The target is a PIN domain protein from Alphaproteobacteria, possibly one domain of a larger chain.

Target sequence: MFLTDANVFIEAKNRYYDFDICPGFWDWMDAQVPEMKVCSIKPVYDELAGGGDSLSRWVKDRRADGRFLKVDDVAAQTFFARVAATVQAGAFKPEAKAQFLSGADPWLVAKAGAIGATVVTQEKYQAGAQRRVPLPNICQAFGVPYIDTFELLKQGAAKFRIAV

Starting minibinder sequence: DEARERFRELSRRAREVVAREPDLSEEERRRARRRLDELEEAVERNERVARFFERQKFEPEGLAALVALAPGLFQ

Here is the predicted structure of the unmutated complex.
């Protein structure tokens, strides 16, 4: 099981797989839901639904199909406490800690760790980061595997073709 | 205000979890209780703190873990 961060959706919509340019990406994402292969979490839904754009509408239309996993279980919340402690002990600036911990990313690490999922993110590991808390750095600290969108598509055997 | 009331109930239940936890020393129990007191005060000052716990539907065990491990999250 793969769990995507918010930026996977945002960059797909805005840069690489625009709804009009590559509807196949979005159809492929929908096709991964019946077997729960590629999902995300409720906190990511909450960030995207507030956007007021075509991506916000896309996620709202899919609110009830089960792809946005809840984080209301004790295992996820206990793991979140561990993530929060690690971030607060890190050499990050106070505002970077606050920004990270107020968003969806700590919950993504916590849920992925709790259920044995792989995180999907466009972010890169950054040794010595202080001005922001990079999601890969926290994944690595907890042994939570992570890949980017290209690797997700490769591992999911995604194939897009020109319509005929 | 409803978010504050729900947090007070959550906090009350989390105190019971802390009291029952066999792996906590008496010093650790006292610290966890103080941290819950501080968090309740923070909730009264700022409703956004209460909404965080409501939005994520925190369980008493999750709150107990949070105050034990990451007490500075809302300070």
């Amino acid at each position: 099981m793969f769990l995507t961060d918010a930026n996977v959706f945002i960059e797909a919509k805005n840069r690489y797989y625009d709804f009009d340019i590559c509807p196949g990406f979005w159809d492929w994402m929908d096709a991964q839901v019946p077997e729960m292969k590629v999902c995300s979490i409720k906190p990511v839904y909450d960030e995207l639904a507030g956007g007021g754009d075509s991506l916000s509408r896309w996620v709202k239309d899919r609110r009830a199909d089960g792809r946005f996993l809840k984080v209301d279980d004790v295992a996820a919340q206990t793991f979140f406490a561990r993530v929060a402690a690690t971030v607060q002990a890190g050499a990050f600036k106070p505002e970077a800690k606050a920004q990270f911990l107020s968003g969806a990313d700590p919950w993504l690490v916590a849920k992925a760790g709790a259920i044995g999922a792989t995180v999907v993110t466009q972010e890169k590991y950054q040794a010595g980061a202080q001005r922001r808390v990079p999601l890969p750095n926290i994944c690595q600290a907890f042994g939570v595997p992570y890949i980017d969108t290209f690797e997700l598509l490769k591992q999911g055997a995604a194939k897009f073709r020109i319509a005929v | 205000d409803e978010a504050r009331e729900r947090f007070r109930e959550l906090s009350r239940r989390a105190r019971e979890v802390v009291a029952r936890e066999p792996d906590l020393s008496e010093e650790e129990r006292r610290r966890a209780r103080r941290r819950l007191d501080e968090l309740e005060e923070a909730v009264e000052r700022n409703e956004r703190v209460a909404r965080f716990f409501e939005r994520q539907k925190f369980e008493p065990e999750g709150l107990a873990a949070l105050v034990a491990l990451a007490p500075g999250l809302f300070q």

All structures and binding effects described here are computed, and none has been measured.

Is mutating the binder's glutamate 59 to serine predicted to improve on the starting design?

Prediction: No, it is a step backward. In the loop between the binder's third and fourth helices, Glu59 rests against the target's Val74 and hydrogen-bonds through its backbone to the target's Gln77. Serine keeps that bond and adds another to Gln77, but no longer reaches Val74. The extra bond apparently does not make up for exchanging glutamate for a short, polar side chain.

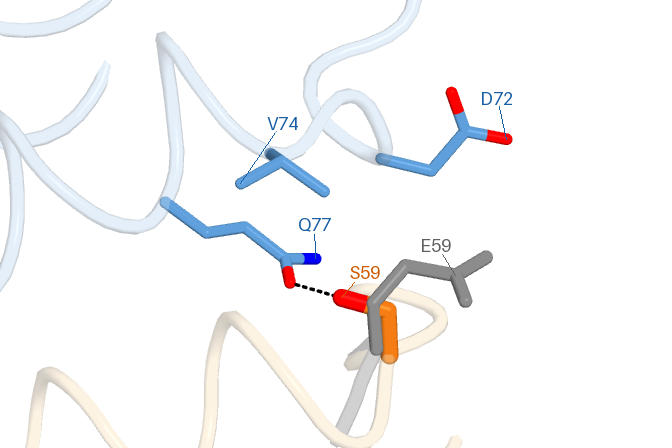
Glutamate 59 to serine beside target Asp72, Val74 and Gln77, with the old side chain gray, the new one orange and target residues blue, as in all close-ups. In every panel, a dashed line is a polar contact in that particular model; some don't hold up in repeat predictions, and the text doesn't count them.

How does glutamate 59 to valine alter the way the binder recognises the target?

Prediction: Modelled recognition improves, and this variant becomes the incumbent, the best design so far. Valine keeps both the Val74 contact and the backbone bond to Gln77, although the binder's Lys57 loses touch with the target's Asp72. A nonpolar side chain plausibly suits this spot better than a charged one.

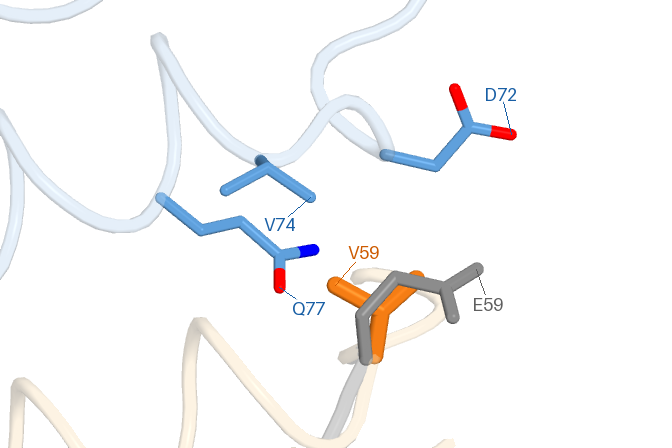
Glutamate 59 to valine, with target Asp72, Val74 and Gln77.

What binding outcome is expected from phenylalanine 58 to valine, relative to the incumbent?

Prediction: Likely greatly impaired. In the incumbent, the ring of this loop residue lies against the target's Gln77, Phe80 and Trp107. The valine variant has no reliable modelled placement on the target, so its contacts cannot be described. Valine is probably too small to fill the space by those aromatic side chains.

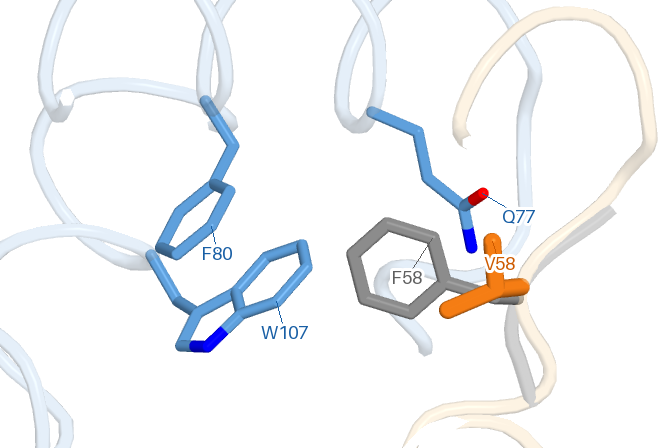
Phenylalanine 58 to valine, with target Gln77, Phe80 and Trp107.

Is phenylalanine 58 to tyrosine predicted to be an improvement on the incumbent?

Prediction: No, it is a large step backward. Tyrosine retains the ring and adds only a hydroxyl, yet the way the binder sits on the target again becomes uncertain. The site by the target's Gln77, Phe80 and Trp107 may lack room for the hydroxyl, or a partner to repay the cost of burying it.

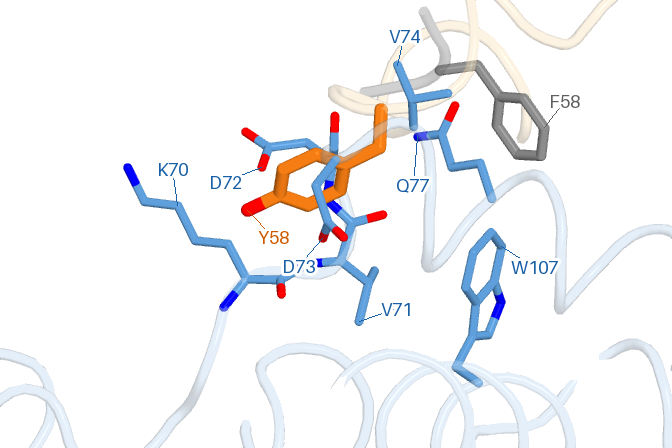
Phenylalanine 58 to tyrosine, laid onto the earlier design's pose, with target residues including Val71, Gln77 and Trp107.

How does alanine 65 to proline affect recognition of the target?

Prediction: Computed recognition worsens sharply. Ala65, in the binder's fourth helix, sets its methyl group against the target's Thr78. With proline, no dependable binding arrangement emerges. Proline lacks the amide hydrogen that helical hydrogen bonding needs, so it may distort a helix that lies directly on the target.

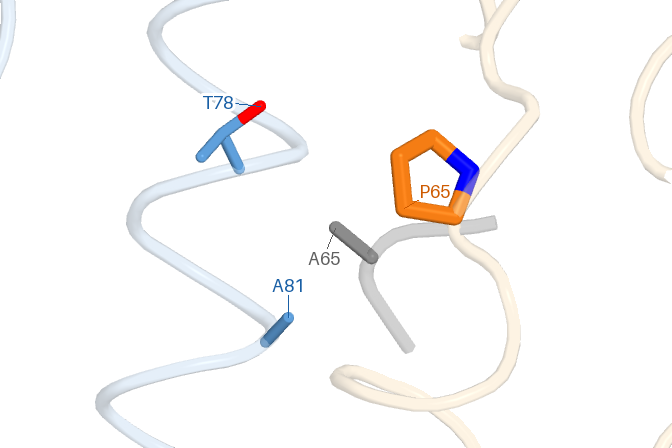
Alanine 65 to proline, laid onto the earlier design's pose, with target Thr78 and Ala81.

What is the expected effect on binding of arginine 35 to glycine?

Prediction: Likely improved, and the variant takes over as the incumbent, carrying Gly35 alongside Val59. Position 35 is in the binder's second helix, and neither residue makes lasting contact with the target. The contacts do not explain this gain.

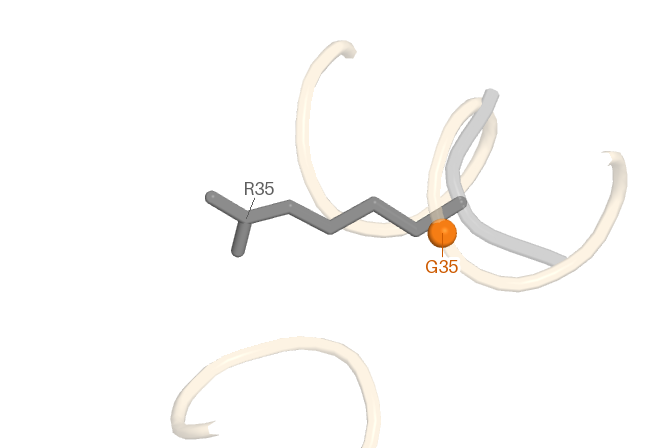
Arginine 35 to glycine, with no target residue close enough to be drawn.

Is valine 59 to threonine predicted to do better than the incumbent?

Prediction: No, it does far worse. Threonine keeps the backbone bond to the target's Gln77 but leaves Val74 to lie against Asp72 and Gln77. Nearby binder residues shift too. Phe52 trades the target's Phe80 for Ser102, Gln56 swaps its backbone bond to Gln77 for a hydrogen bond to Trp107, and Phe58 loses contact with Gln77. Threonine is shaped much like valine, so its hydroxyl is the likely cause, in keeping with the serine result.

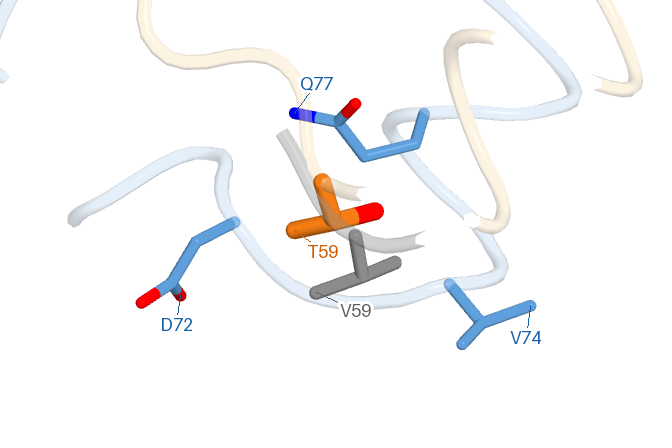
Valine 59 to threonine, with target Asp72, Val74 and Gln77.

How does glutamine 56 to phenylalanine change the binder's recognition of the target?

Prediction: Modelled recognition improves, making this the new incumbent. At the end of the binder's third helix, Gln56 touches the target's Trp107 and bonds through its backbone to Gln77. Phenylalanine gives up that bond but spans both Pro43 and Trp107. The binder's Arg55 also gains a hydrogen bond to the backbone of the target's Ser102, while Val59 slips off Val74. Aromatic rings pack well against proline and tryptophan, which may account for the gain.

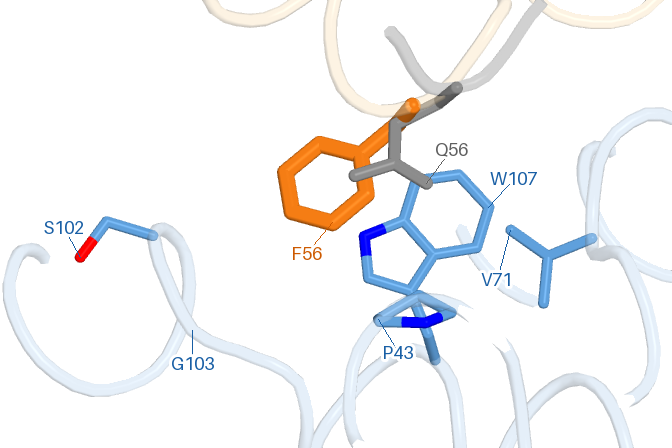
Glutamine 56 to phenylalanine, with target residues including Pro43, Ser102 and Trp107.

Relative to the incumbent, what binding is expected from phenylalanine 58 to leucine?

Prediction: Likely severely impaired. Leucine still touches the target's Trp107 but loses Gln77 and Phe80, and a new contact between the binder's Leu73 and the target's Leu101 does not compensate. Together with valine and tyrosine, this suggests the site needs phenylalanine's flat, wholly nonpolar ring, and that hydrophobicity alone is not enough.

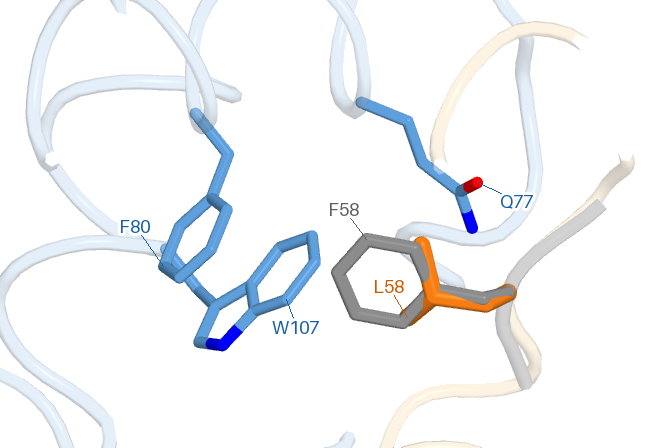
Phenylalanine 58 to leucine, with target Gln77, Phe80 and Trp107.

Is the leucine 69 to aspartate variant predicted to improve on the incumbent?

Prediction: No, the two are roughly equal, and the incumbent stays. Leu69, in the binder's fourth helix, leans on the target's Ala81 and Arg82. Aspartate keeps only Ala81 and, despite its negative charge, shows no salt bridge to Arg82. Tolerance of so different a side chain suggests a partly exposed position.

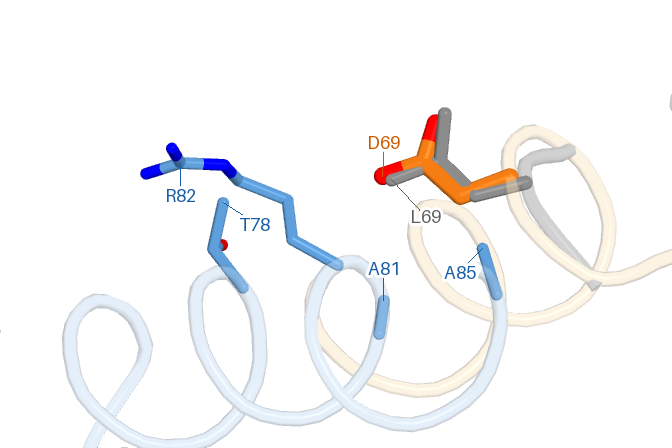
Leucine 69 to aspartate, with target Thr78, Ala81, Arg82 and Ala85.

What does valine 59 to leucine do to recognition of the target?

Prediction: Computed recognition is essentially unchanged, so valine is retained. The incumbent's Val59 contributes only its backbone bond to the target's Gln77. Leucine keeps this and reaches the target's Asp73 and Val74. The binder's Phe56 also gains a backbone bond to Gln77, and Lys57 regains Asp72. These additions bring no clear benefit, so nonpolar character may matter more here than reach.

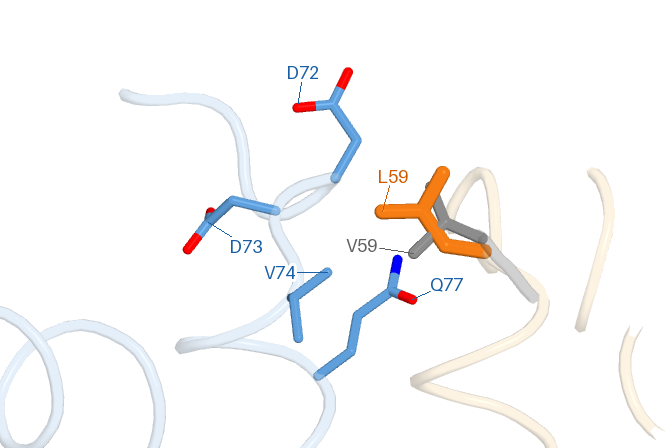
Valine 59 to leucine, with target Asp72, Asp73, Val74 and Gln77.

What binding outcome is expected for glutamate 61 to aspartate?

Prediction: Likely much impaired. Glu61, early in the binder's fourth helix, lies against the target's Val74. Aspartate has the same charge but is one methylene shorter, and holds no stable contact with the target. The bond from the binder's Arg55 to the backbone of the target's Ser102 disappears as well. Length seems to matter, though aspartate's poorer fit in helices could also contribute.

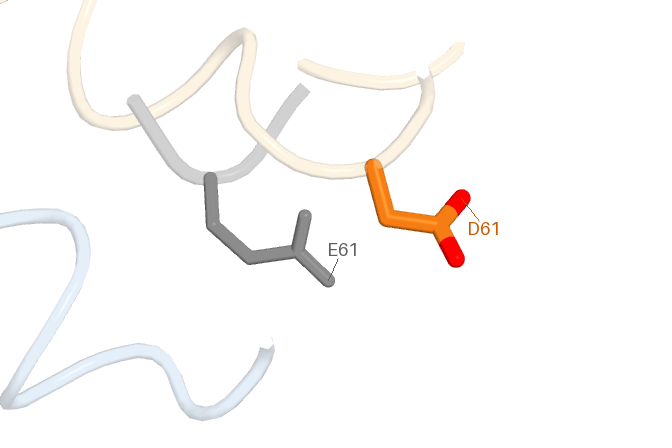
Glutamate 61 to aspartate, with the old binder laid onto the new pose and no target residue close enough to be drawn.

Is leucine 69 to tyrosine predicted to be a gain over the incumbent?

Prediction: No, it is about level, and leucine remains. Tyrosine meets the same target residues, Ala81 and Arg82. There appears to be room for a large ring here, but nothing further for it to grip.

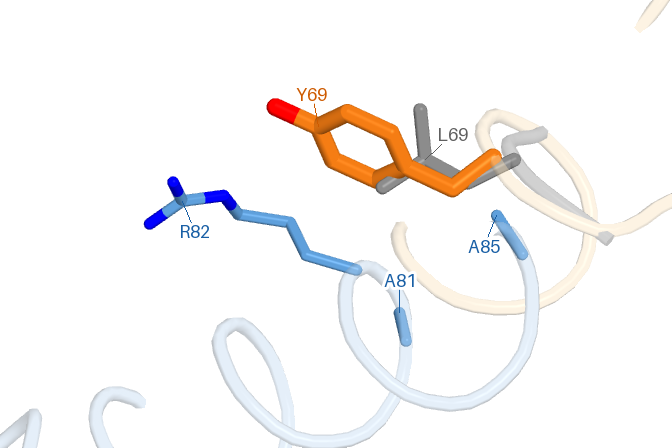
Leucine 69 to tyrosine, with target Ala81, Arg82 and Ala85.

How does leucine 69 to threonine alter recognition?

Prediction: Modelled recognition stays about the same, and the mutation is not adopted. The smaller, polar threonine also preserves contact with the target's Ala81 and Arg82. Since charged, aromatic and small polar replacements all perform like leucine, this position seems to depend little on side-chain chemistry.

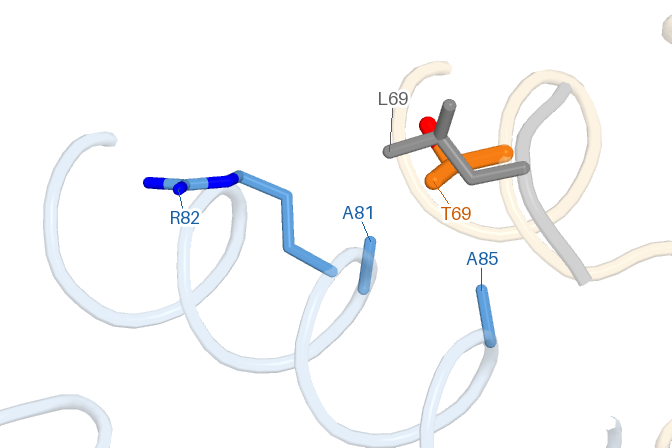
Leucine 69 to threonine, with target Ala81, Arg82 and Ala85.

How is phenylalanine 56 to threonine expected to bind compared with the incumbent?

Prediction: Likely less well. Threonine stays against the target's Trp107 but loses Pro43, and the return of the binder's Val59 to the target's Val74 does not offset this. Glutamine also missed Pro43, which supports the inference that bridging Pro43 and Trp107 gives phenylalanine its advantage.

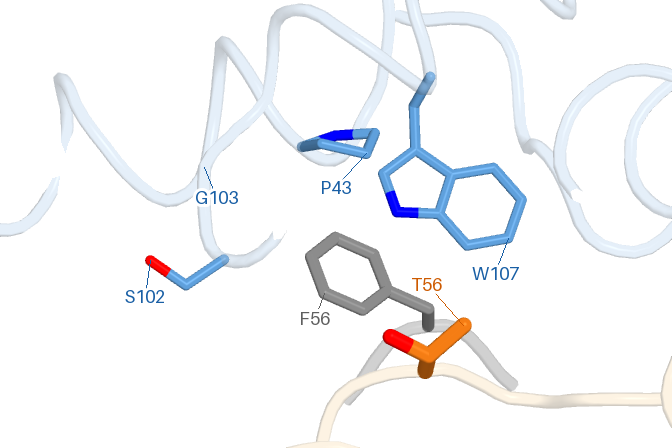
Phenylalanine 56 to threonine, with target Pro43, Ser102, Gly103 and Trp107.

Is leucine 66 to arginine predicted to improve on the incumbent?

Prediction: No, it is a major setback. From the binder's fourth helix, Leu66 nestles against the target's Phe80 and Ala81. The arginine variant cannot be placed on the target with confidence. A long, charged side chain is probably costly to bury against this nonpolar surface.

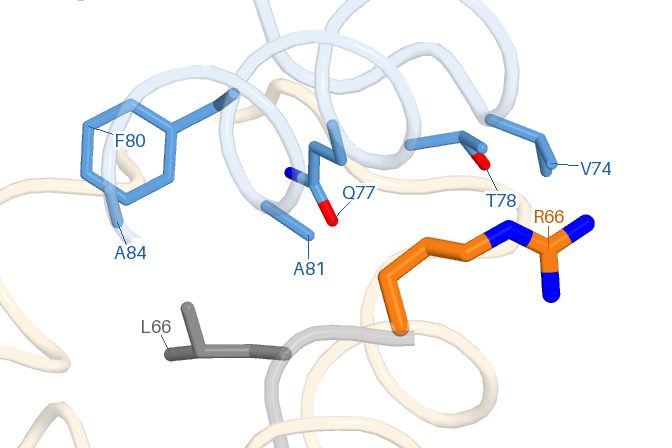
Leucine 66 to arginine, laid onto the earlier design's pose, with target residues including Gln77, Phe80 and Ala81.

How does arginine 13 to glutamate affect the way the binder recognises the target?

Prediction: Computed recognition is about the same, and the incumbent stands. This position in the binder's first helix has no persistent target contact with either side chain, which is consistent with a charge reversal making little difference.

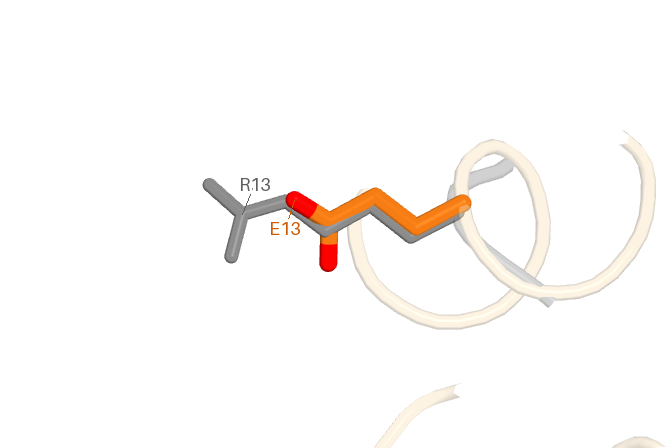
Arginine 13 to glutamate, with no target residue close enough to be drawn.

What binding outcome is expected from alanine 70 to tryptophan?

Prediction: Likely impaired. In the loop after the binder's fourth helix, Ala70 fits against the target's Ala84 and Ala85. Tryptophan keeps Ala84 and reaches Gln88 and Leu101, but loses Ala85, while the binder's Leu73 loses its own contact with Gln88. The bulky ring may disrupt a close fit and displace its neighbour.

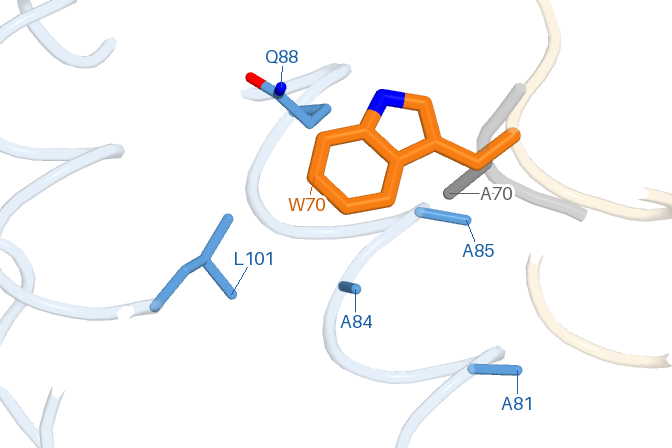
Alanine 70 to tryptophan, with target Ala81, Ala84, Ala85, Gln88 and Leu101.

The best design overall carries glutamate 59 to valine, arginine 35 to glycine and glutamine 56 to phenylalanine. It is predicted to bind far better than the starting design, and its interface is modelled with confidence.

Final minibinder sequence: DEARERFRELSRRAREVVAREPDLSEEERRRARRGLDELEEAVERNERVARFFERFKFVPEGLAALVALAPGLFQ

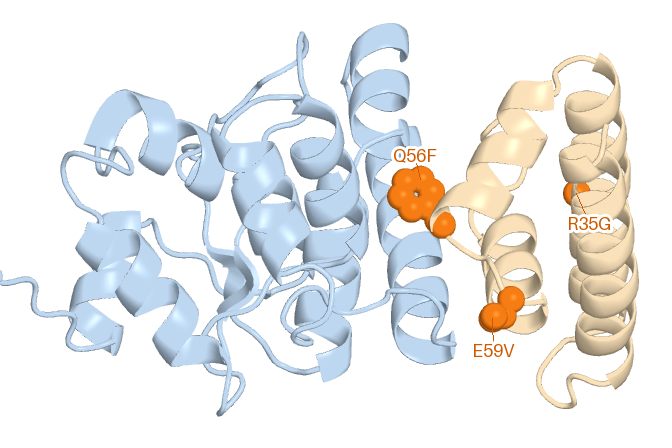
The whole final complex, with the target pale blue, the binder pale orange and the side chains that differ from the start as orange spheres.

What does this target want from a binder?

The predictions favor close nonpolar packing around the target's Phe80 and Trp107. On the binder, that means phenylalanine at 58, phenylalanine at 56 to bridge the target's Pro43 and Trp107, and leucine at 66 against Phe80 and Ala81. Binder Phe52 also touches Phe80, though no step tests it. Hydrogen bonds accompany this packing, from the backbones of binder Lys57 and Val59 to the target's Gln77, and from binder Arg55 to the backbone of the target's Ser102.

Around that core, the predictions favor valine or leucine at binder position 59, a glutamate at 61 long enough to reach the target's Val74, and alanine at 65 and 70, where the binder lies close to the target's helix. Position 69 accepts varied side chains, and position 13 tolerates a charge reversal. Glycine is favored at 35 for reasons the contacts do not reveal.

The predictions argue against shrinking Phe58 or adding a hydroxyl to it, and against threonine at 56, serine or threonine at 59, aspartate at 61, proline at 65, arginine at 66 and tryptophan at 70. Added contacts alone are a poor guide, and the predictions favor side chains whose size and polarity match the surface they meet.